The surface our binder covers is largely hydrophobic: one face of a helix, the loop leading into it, and a neighbouring turn between two strands. It belongs to an SRPBCC family protein, and the binder is a 63-residue minibinder that meets it with two helices.

Here is the target, which may be one domain of the full protein: MPSIRTSIRIPAPPARVWQELADISTHVEWMADAVAIRFTTDQQEGVGTTFECDTKVGPLRLVDVMEVTSWEDERRMGVRHVGLVTGTGEFTLTPAGADGGLTDLTWTESLVFPWYLGGPLGARVATPVLRRIWEGNLRRFARRI

And here is the starting binder: SMTPAEKLAQEIRFQERLRKKMEKAAAELGASGDDDDRDIAALINAMLVMLRGNIRMLRKMQQ

In silico complex, binder last:
């Protein structure tokens, strides 16, 4: 199963970065491929939170369905994709710099495409394009800090 | 509950709708002046080869 890893060093400590990242409702503001987020649970943080994200690729609209599967304040947030494309995703925050005043934010996605789109081969073919898109998303996120 | 034949027909309709949406997206992105859009279009077109073949297979199962 191919995974896509992107990362960026942010000039802010993990607590400040987490403050912005942990508010899932704002992800549409920096993820270029995300149009809207709708929570399907009452909770909006922590393990067990579920939500739908309207994703766009040009004129194509898809709904990605996600469940938060791990949540460690200032350290990590993980999700499971349960829609058309399945798999897992994770943000990880690592203190960096001499005094931990910087953050290395890493975004890892392991995606499984449905068989009629090529399955694991389809995911492998899509990797270079998705990496570029997600690197752009991380740069936009960093500008919000 | 749905019969196997009904499930097959529903799956074919779903994949046909997806195919039409992907074809439209690839055409619009392919006409863009943006190199990233054209790369995404090429990716979609590669996936369409698989999708069209799968739809053909499913339709043969109906016969």
């Amino acid at each position: 199963m191919p995974s896509i890893r992107t990362s960026i060093r942010i000039p802010a400590p993990p607590a400040r970065v987490w403050q912005e990242l942990a508010d899932i409702s704002t992800h549409v503001e920096w993820m270029a491929d995300a149009v809207a987020i709708r929570f399907t649970t009452d909770q909006q943080e922590g393990v067990g939170t579920t939500f739908e994200c309207d994703t766009k690729v040009g004129p194509l609209r898809l709904v990605d369905v996600m469940e938060v599967t791990s949540w460690e304040d200032e350290r990590r947030m993980g999700v499971r994709h349960v829609g058309l494309v399945t798999g897992t995703g994770e943000f990880t925050l690592t203190p960096a710099g001499a005094d931990g005043g910087l953050t290395d934010l890493t975004w890892t996605e392991s995606l499984v495409f449905p068989w009629y789109l090529g399955g694991p081969l389809g995911a492998r073919v899509a990797t270079p394009v998705l990496r570029r898109i997600w690197e752009g998303n991380l740069r936009r996120f960093a500008r919000r800090i | 509950s749905m019969t196997p034949a009904e499930k097959l027909a529903q799956e074919i309709r779903f994949q046909e709708r997806l195919r039409k949406k992907m074809e439209k997206a690839a055409a619009e992105l392919g006409a863009s002046g943006d190199d990233d859009d054209r790369d995404i279009a090429a990716l979609i077109n590669a996936m369409l080869v698989m999708l069209r073949g799968n739809i053909r297979m499913l339709r043969k199962m109906q016969q």

The structures and binding changes you will see are all computed predictions, not laboratory measurements. Each trial mutates the best binder so far, which I call the template. Residues are the binder's unless I assign them to the target.

In trial 1, the predicted outcome of A25->I is a loss of binding. A25, on helix 1, rests against target P59 in the turn. With isoleucine, the binder cannot be placed reliably, so I can only infer that a branched side chain is too bulky here. We keep alanine.

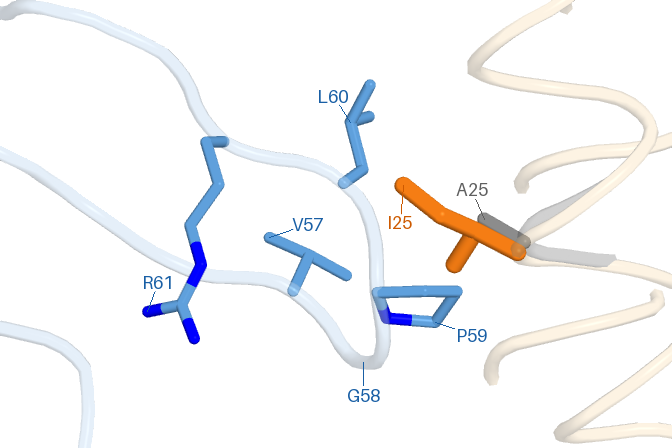
A25->I laid onto the template's pose near target V57, P59 and L60, with the old side chain gray, the new one orange and target residues blue. These views use one predicted model apiece and draw its polar contacts as dashes; the text follows the consensus of the predictions, so the two can differ.

Trial 2, N54->W, is predicted to bind about as well as the template. N54, on helix 2, lies against target W115 and Y116. Tryptophan could in principle stack with those rings, but the variant's position is too uncertain to tell. The template stays.

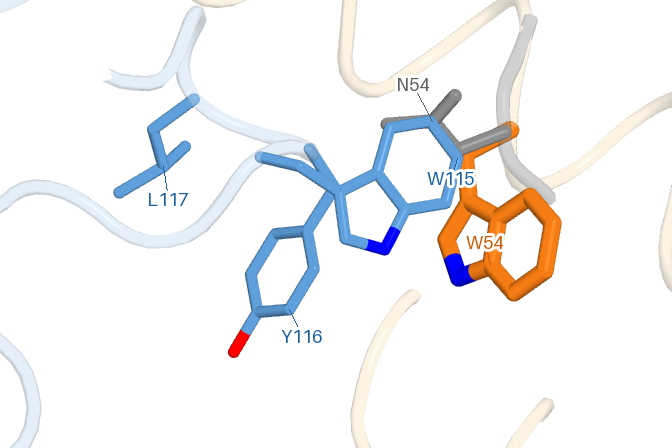
N54->W beside target W115, Y116 and L117.

Versus the template, trial 3, M50->L with N54->M, is predicted to be the weaker binder. M50 normally meets target G118, next to the rings that N54 touches. No trustworthy arrangement emerges for the variant, and I cannot divide the blame between the mutations.

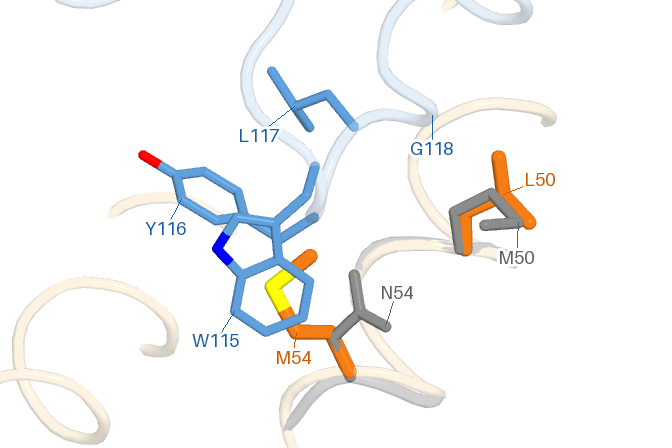
M50->L and N54->M laid onto the template's pose near target W115, Y116 and G118.

In trial 4, the expected effect of A25->R is reduced binding. A long, charged side chain replaces the methyl group against target P59, and the docking becomes uncertain. As with isoleucine, limited room is a plausible reason.

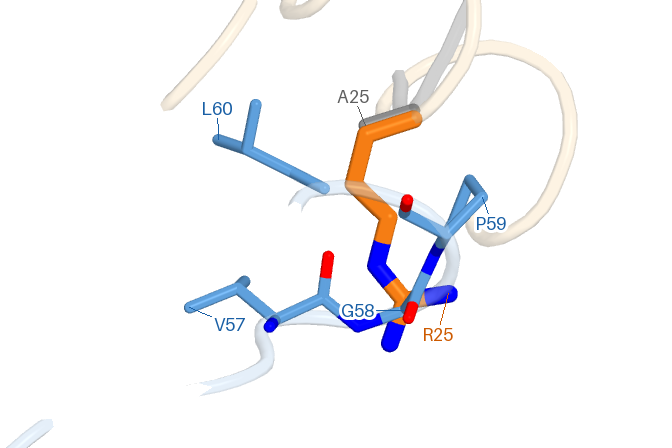
A25->R laid onto the template's pose near target V57, G58 and P59.

Trial 5, K24->A with M47->L, is predicted to be highly beneficial. On helix 1, K24 only grazes target P59, whereas alanine settles against it. On helix 2, leucine keeps methionine's contact with target F113 and adds target G122, although L29 leaves target G58 and L51 leaves target L117. Compact nonpolar side chains may fit more snugly, but neither mutation is tested alone. Both go into the template.

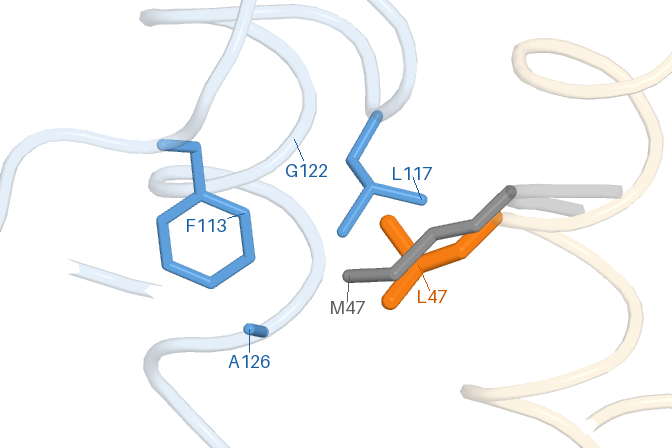
M47->L among target F113, L117, G122 and A126.

With K21->N and A25->G, in trial 6, modelled affinity falls steeply. K21 only brushes target P59 and L60, while A25 sits on that proline. The variant has no dependable placement. Glycine removes the methyl group and tends to loosen helices, which may contribute.

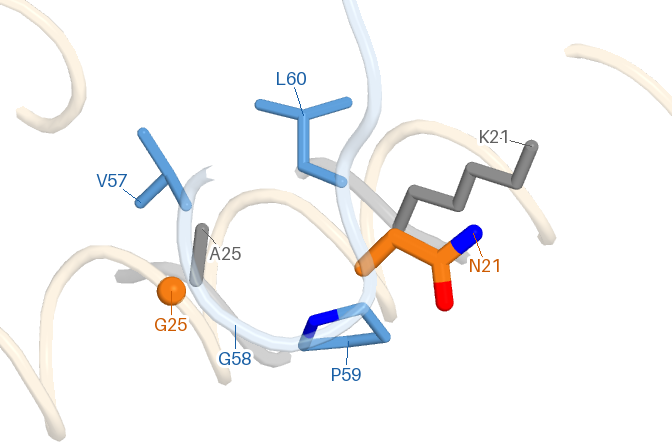
K21->N and A25->G near target P59 and L60.

The computed outcome of trial 7, L18->W with L51->F, is a large loss. Position 18 trades target L84 and Y116 for target L60, L117 and G118. Position 51 gives up its packing and backbone hydrogen bond with target Y116 and moves to target L121. The whole binder shifts, suggesting that the original fit cannot hold both larger rings.

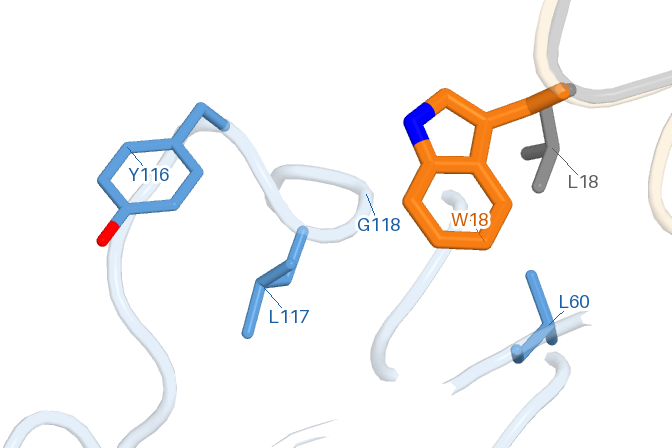
L18->W near target L60, L117 and G118, with the old binder laid onto the new pose.

As for trial 8, E28->D with D36->I is predicted to bind far more loosely. Position 28 goes from skimming the turn to resting on target P59. Isoleucine at 36, on helix 2, still touches target R132 but cannot form aspartate's salt bridge. I suspect that lost charge pair.

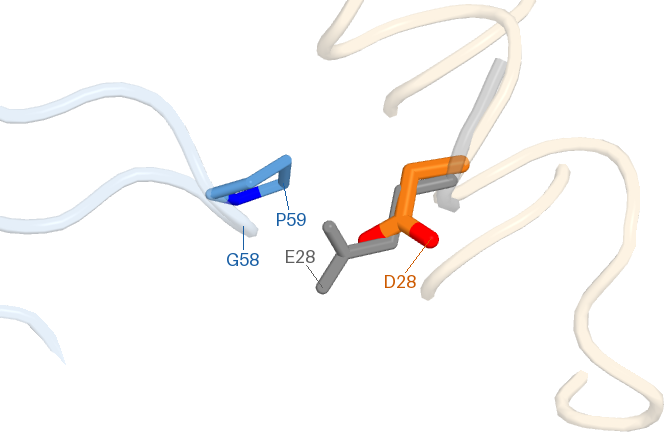
E28->D beside target G58 and P59.

Against the template, trial 9, M50->F, is modelled as the stronger binder. Both side chains touch target L117, G118, L121 and G122, so new partners do not explain the gain. Perhaps a flat, rigid ring better covers the backbone that those glycines leave exposed. We carry F50 forward.

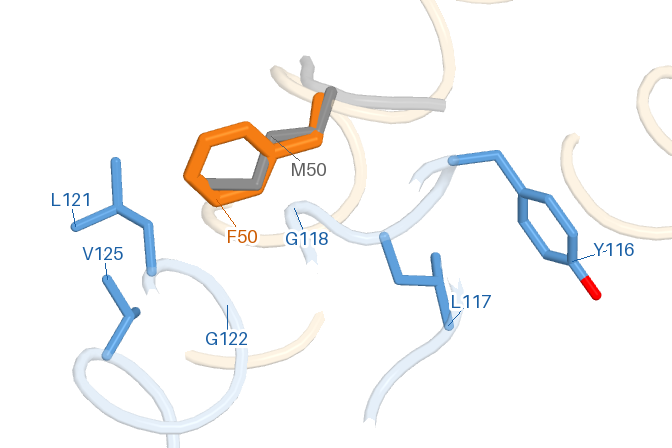
M50->F with target L117, G118, L121 and G122.

In trial 10, the computed effect of Q15->P is weaker binding. Q15 lies along target Y116, while proline makes no lasting contact. Proline also lacks the amide hydrogen that a helix uses for bonding, so it may distort helix 1.

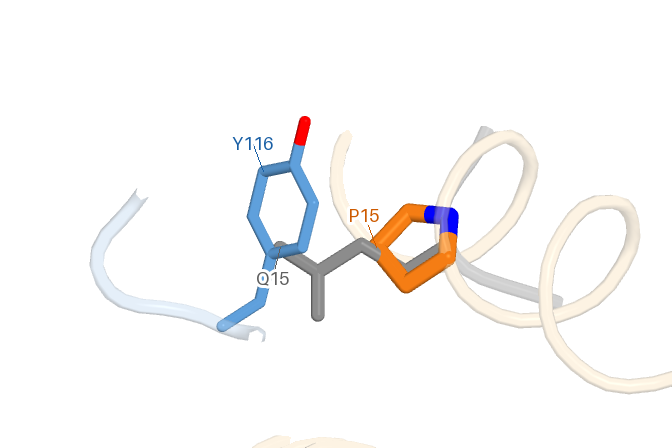
Q15->P beside target Y116.

Trial 11, F50->N with N54->L, is expected to be severely detrimental. A small polar group replaces the ring on the patch around target L121, and leucine replaces the amide against target Y116. Where the variant sits is unclear, and either change could be costly.

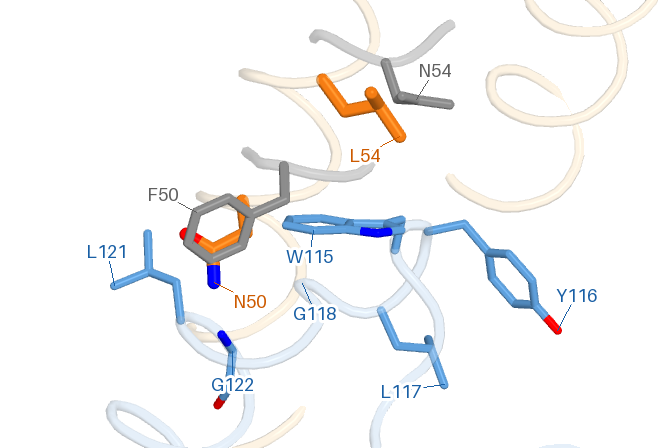
F50->N and N54->L near target Y116, L117 and L121.

When trial 12 makes L29->W and N54->V, predicted affinity drops sharply. In the template, L29 touches target V57 and N54 touches target Y116; the new contacts cannot be read with confidence. Tryptophan may crowd the turn, and valine generally suits helices poorly.

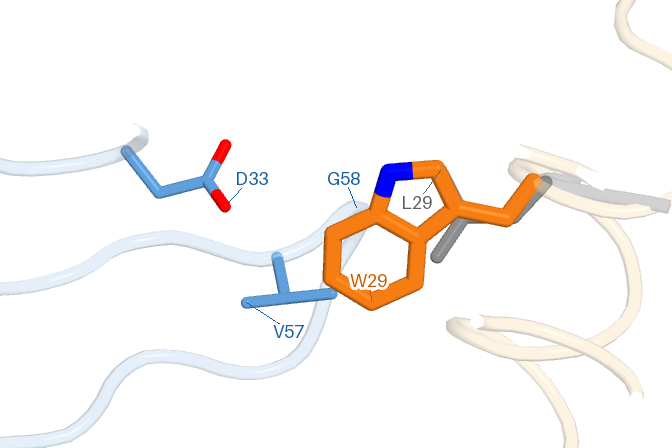
L29->W laid onto the template's pose near target D33, V57 and G58.

For trial 13, A25->Q with L43->W, the modelled result is a large loss. A25 meets target P59, and L43 nestles among V125, A126 and V129 on the target helix. Both replacements are larger, so crowding is plausible, though there is no reliable geometry to confirm it.

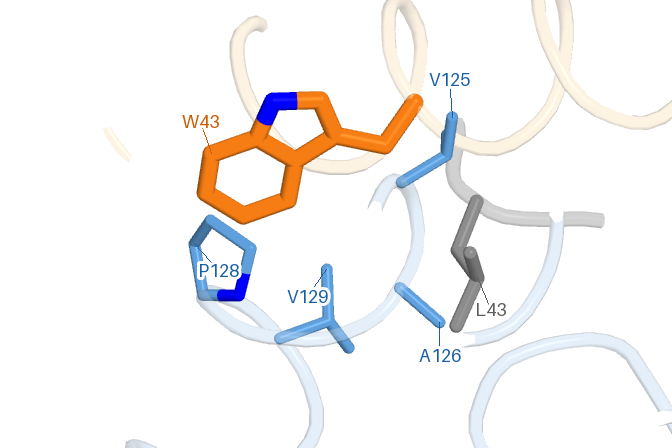
L43->W beside target V125, A126 and V129.

Trial 14, D39->A with N54->S, is predicted to bind more tightly. Position 39 loses its salt bridge and now hardly reaches target V129 and R132, but D36 pairs with that arginine again. Serine keeps the contact with target Y116. On helix 1, A25 moves from target P59 to target V57, and A24 rests on the proline. One acidic partner may be enough for the arginine, though the credit belongs to the pair of mutations. Both join the template.

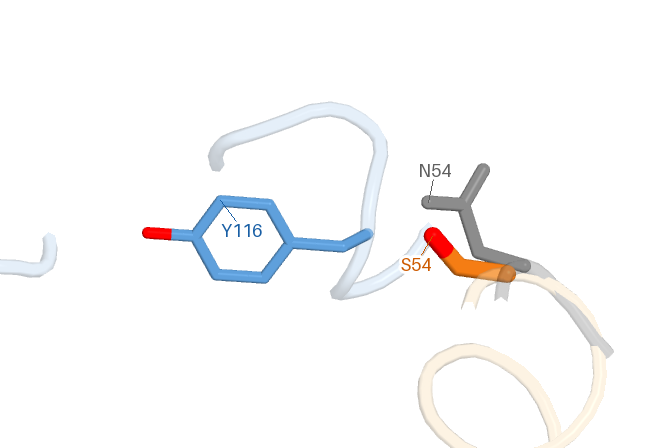
N54->S beside target Y116.

Versus this template, trial 15, S54->L, is predicted to be much the weaker binder. Leucine keeps target Y116 and even adds target W115, so the contacts do not explain the result. Nor does size alone, since tryptophan here scores about level with asparagine in trial 2.

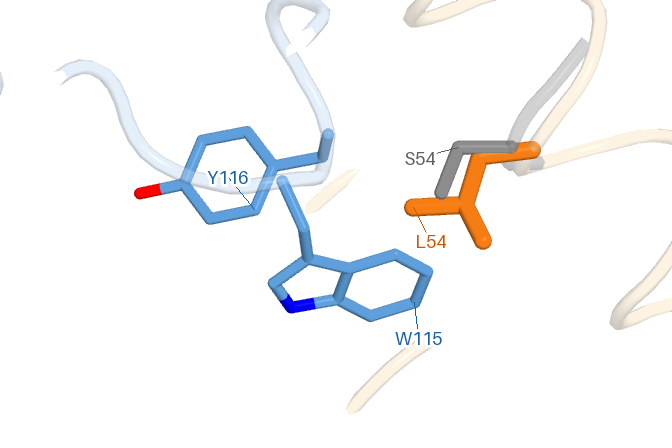
S54->L beside target W115 and Y116.

In trial 16, the expected effect of Q15->W with A39->V is greatly reduced binding. Tryptophan still meets target Y116, and valine rests on target V129, but F14 loses target Y116 and D36 loses target I133. The big ring may be displacing its neighbour from the tyrosine.

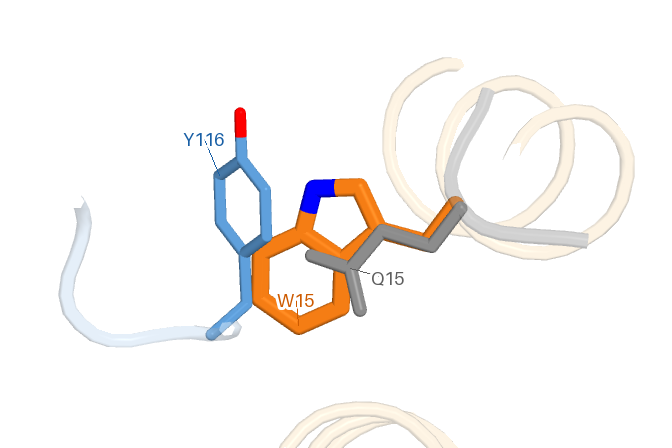
Q15->W beside target Y116.

Trial 17, E11->A with E28->D, is computed to be roughly neutral, and the template stays. Position 11 loses a glancing contact with target Y116, while either acid at 28 just skims target G58 and P59. That tolerance points toward D36->I as the costly mutation in trial 8.

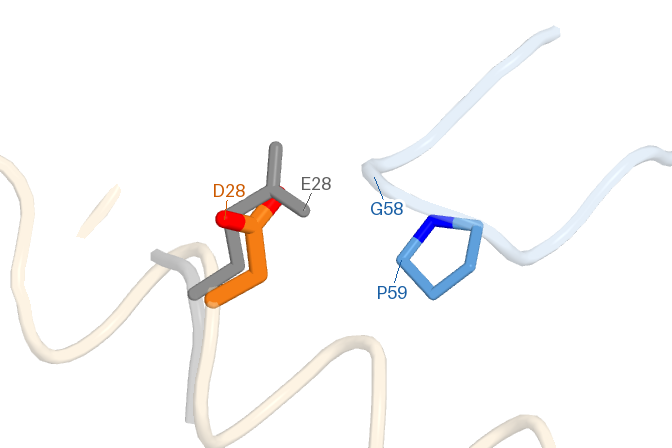
E28->D near target G58 and P59.

With A39->I, in trial 18, predicted affinity is about preserved. Isoleucine leans on target V129 and R132, which alanine scarcely reaches, so extra packing here seems to add little. We keep alanine. This also makes Q15->W the likelier culprit in trial 16.

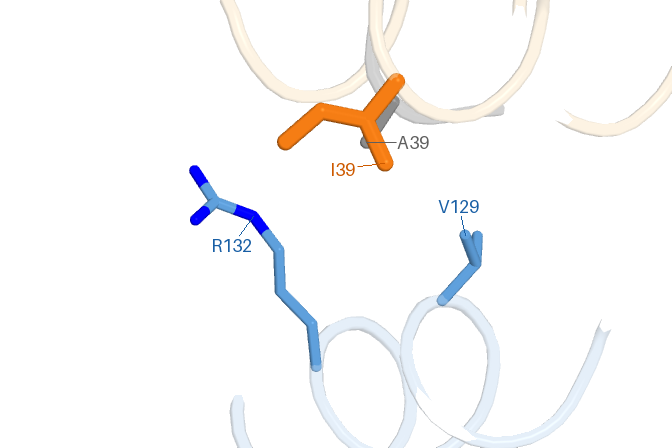
A39->I beside target V129 and R132.

The predicted outcome of trial 19, L47->F with L51->K, is a large loss. Phenylalanine keeps target F113 and G122 and adds target L117 and A126. Lysine retains the backbone hydrogen bond to target Y116 but loses leucine's packing there. F14 also leaves that tyrosine, and A24 and A25 rearrange at the turn. Bulk at 47, charge at 51, or both may be responsible.

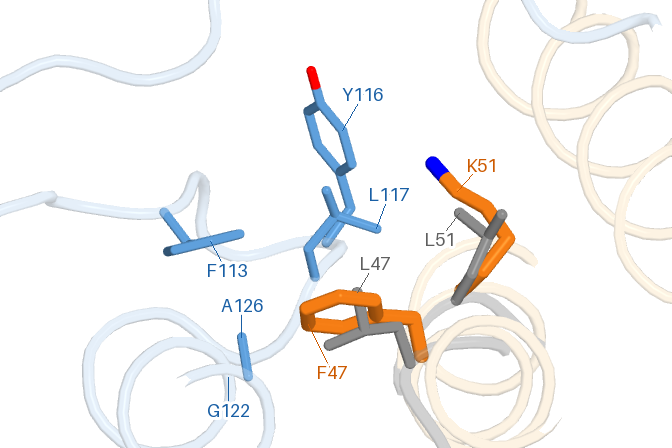
L47->F and L51->K among target F113, Y116, L117, G122 and A126.

The best design overall is therefore that of trial 14, carrying K24->A, D39->A, M47->L, M50->F and N54->S. It is predicted to bind far better than the start, with a confidently modelled interface.

Here is its sequence: SMTPAEKLAQEIRFQERLRKKMEAAAAELGASGDDDDRAIAALINALLVFLRGSIRMLRKMQQ

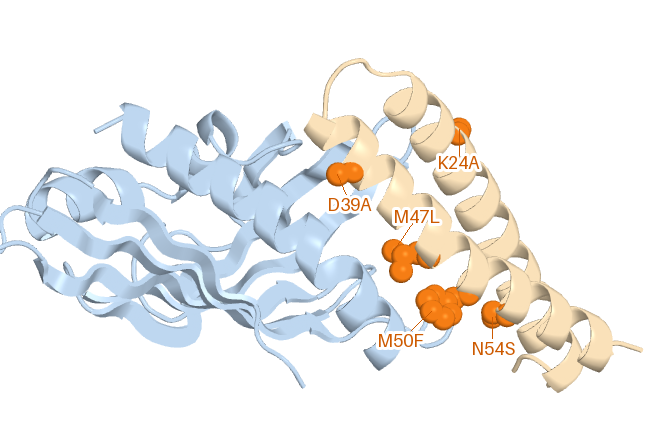
The whole final complex, with the target pale blue, the binder pale orange and side chains that differ from the start as orange spheres.

So what does this target want? Along helix 2, the predictions favor well-fitted hydrophobic side chains: leucine at 43 on the target helix, leucine at 47 against target F113, and phenylalanine at 50 over target G118 and G122. They favor surrounding target Y116 with F14, Q15, L18, L51 and a small polar serine at 54, while keeping the backbone hydrogen bond from L51. M22 covers target L117, alanines at 24 and 25 join L29 at the turn, and an aspartate at 36 pairs with target R132.

Positions 11, 28 and 39 look more forgiving. The predictions argue against enlarging 25, proline at 15 and leucine at 54. Less directly, because the evidence comes from paired mutations, they also argue against removing the acid at 36, placing a charge at 51, or putting large rings at 15, 18, 29, 43, 47 or 51.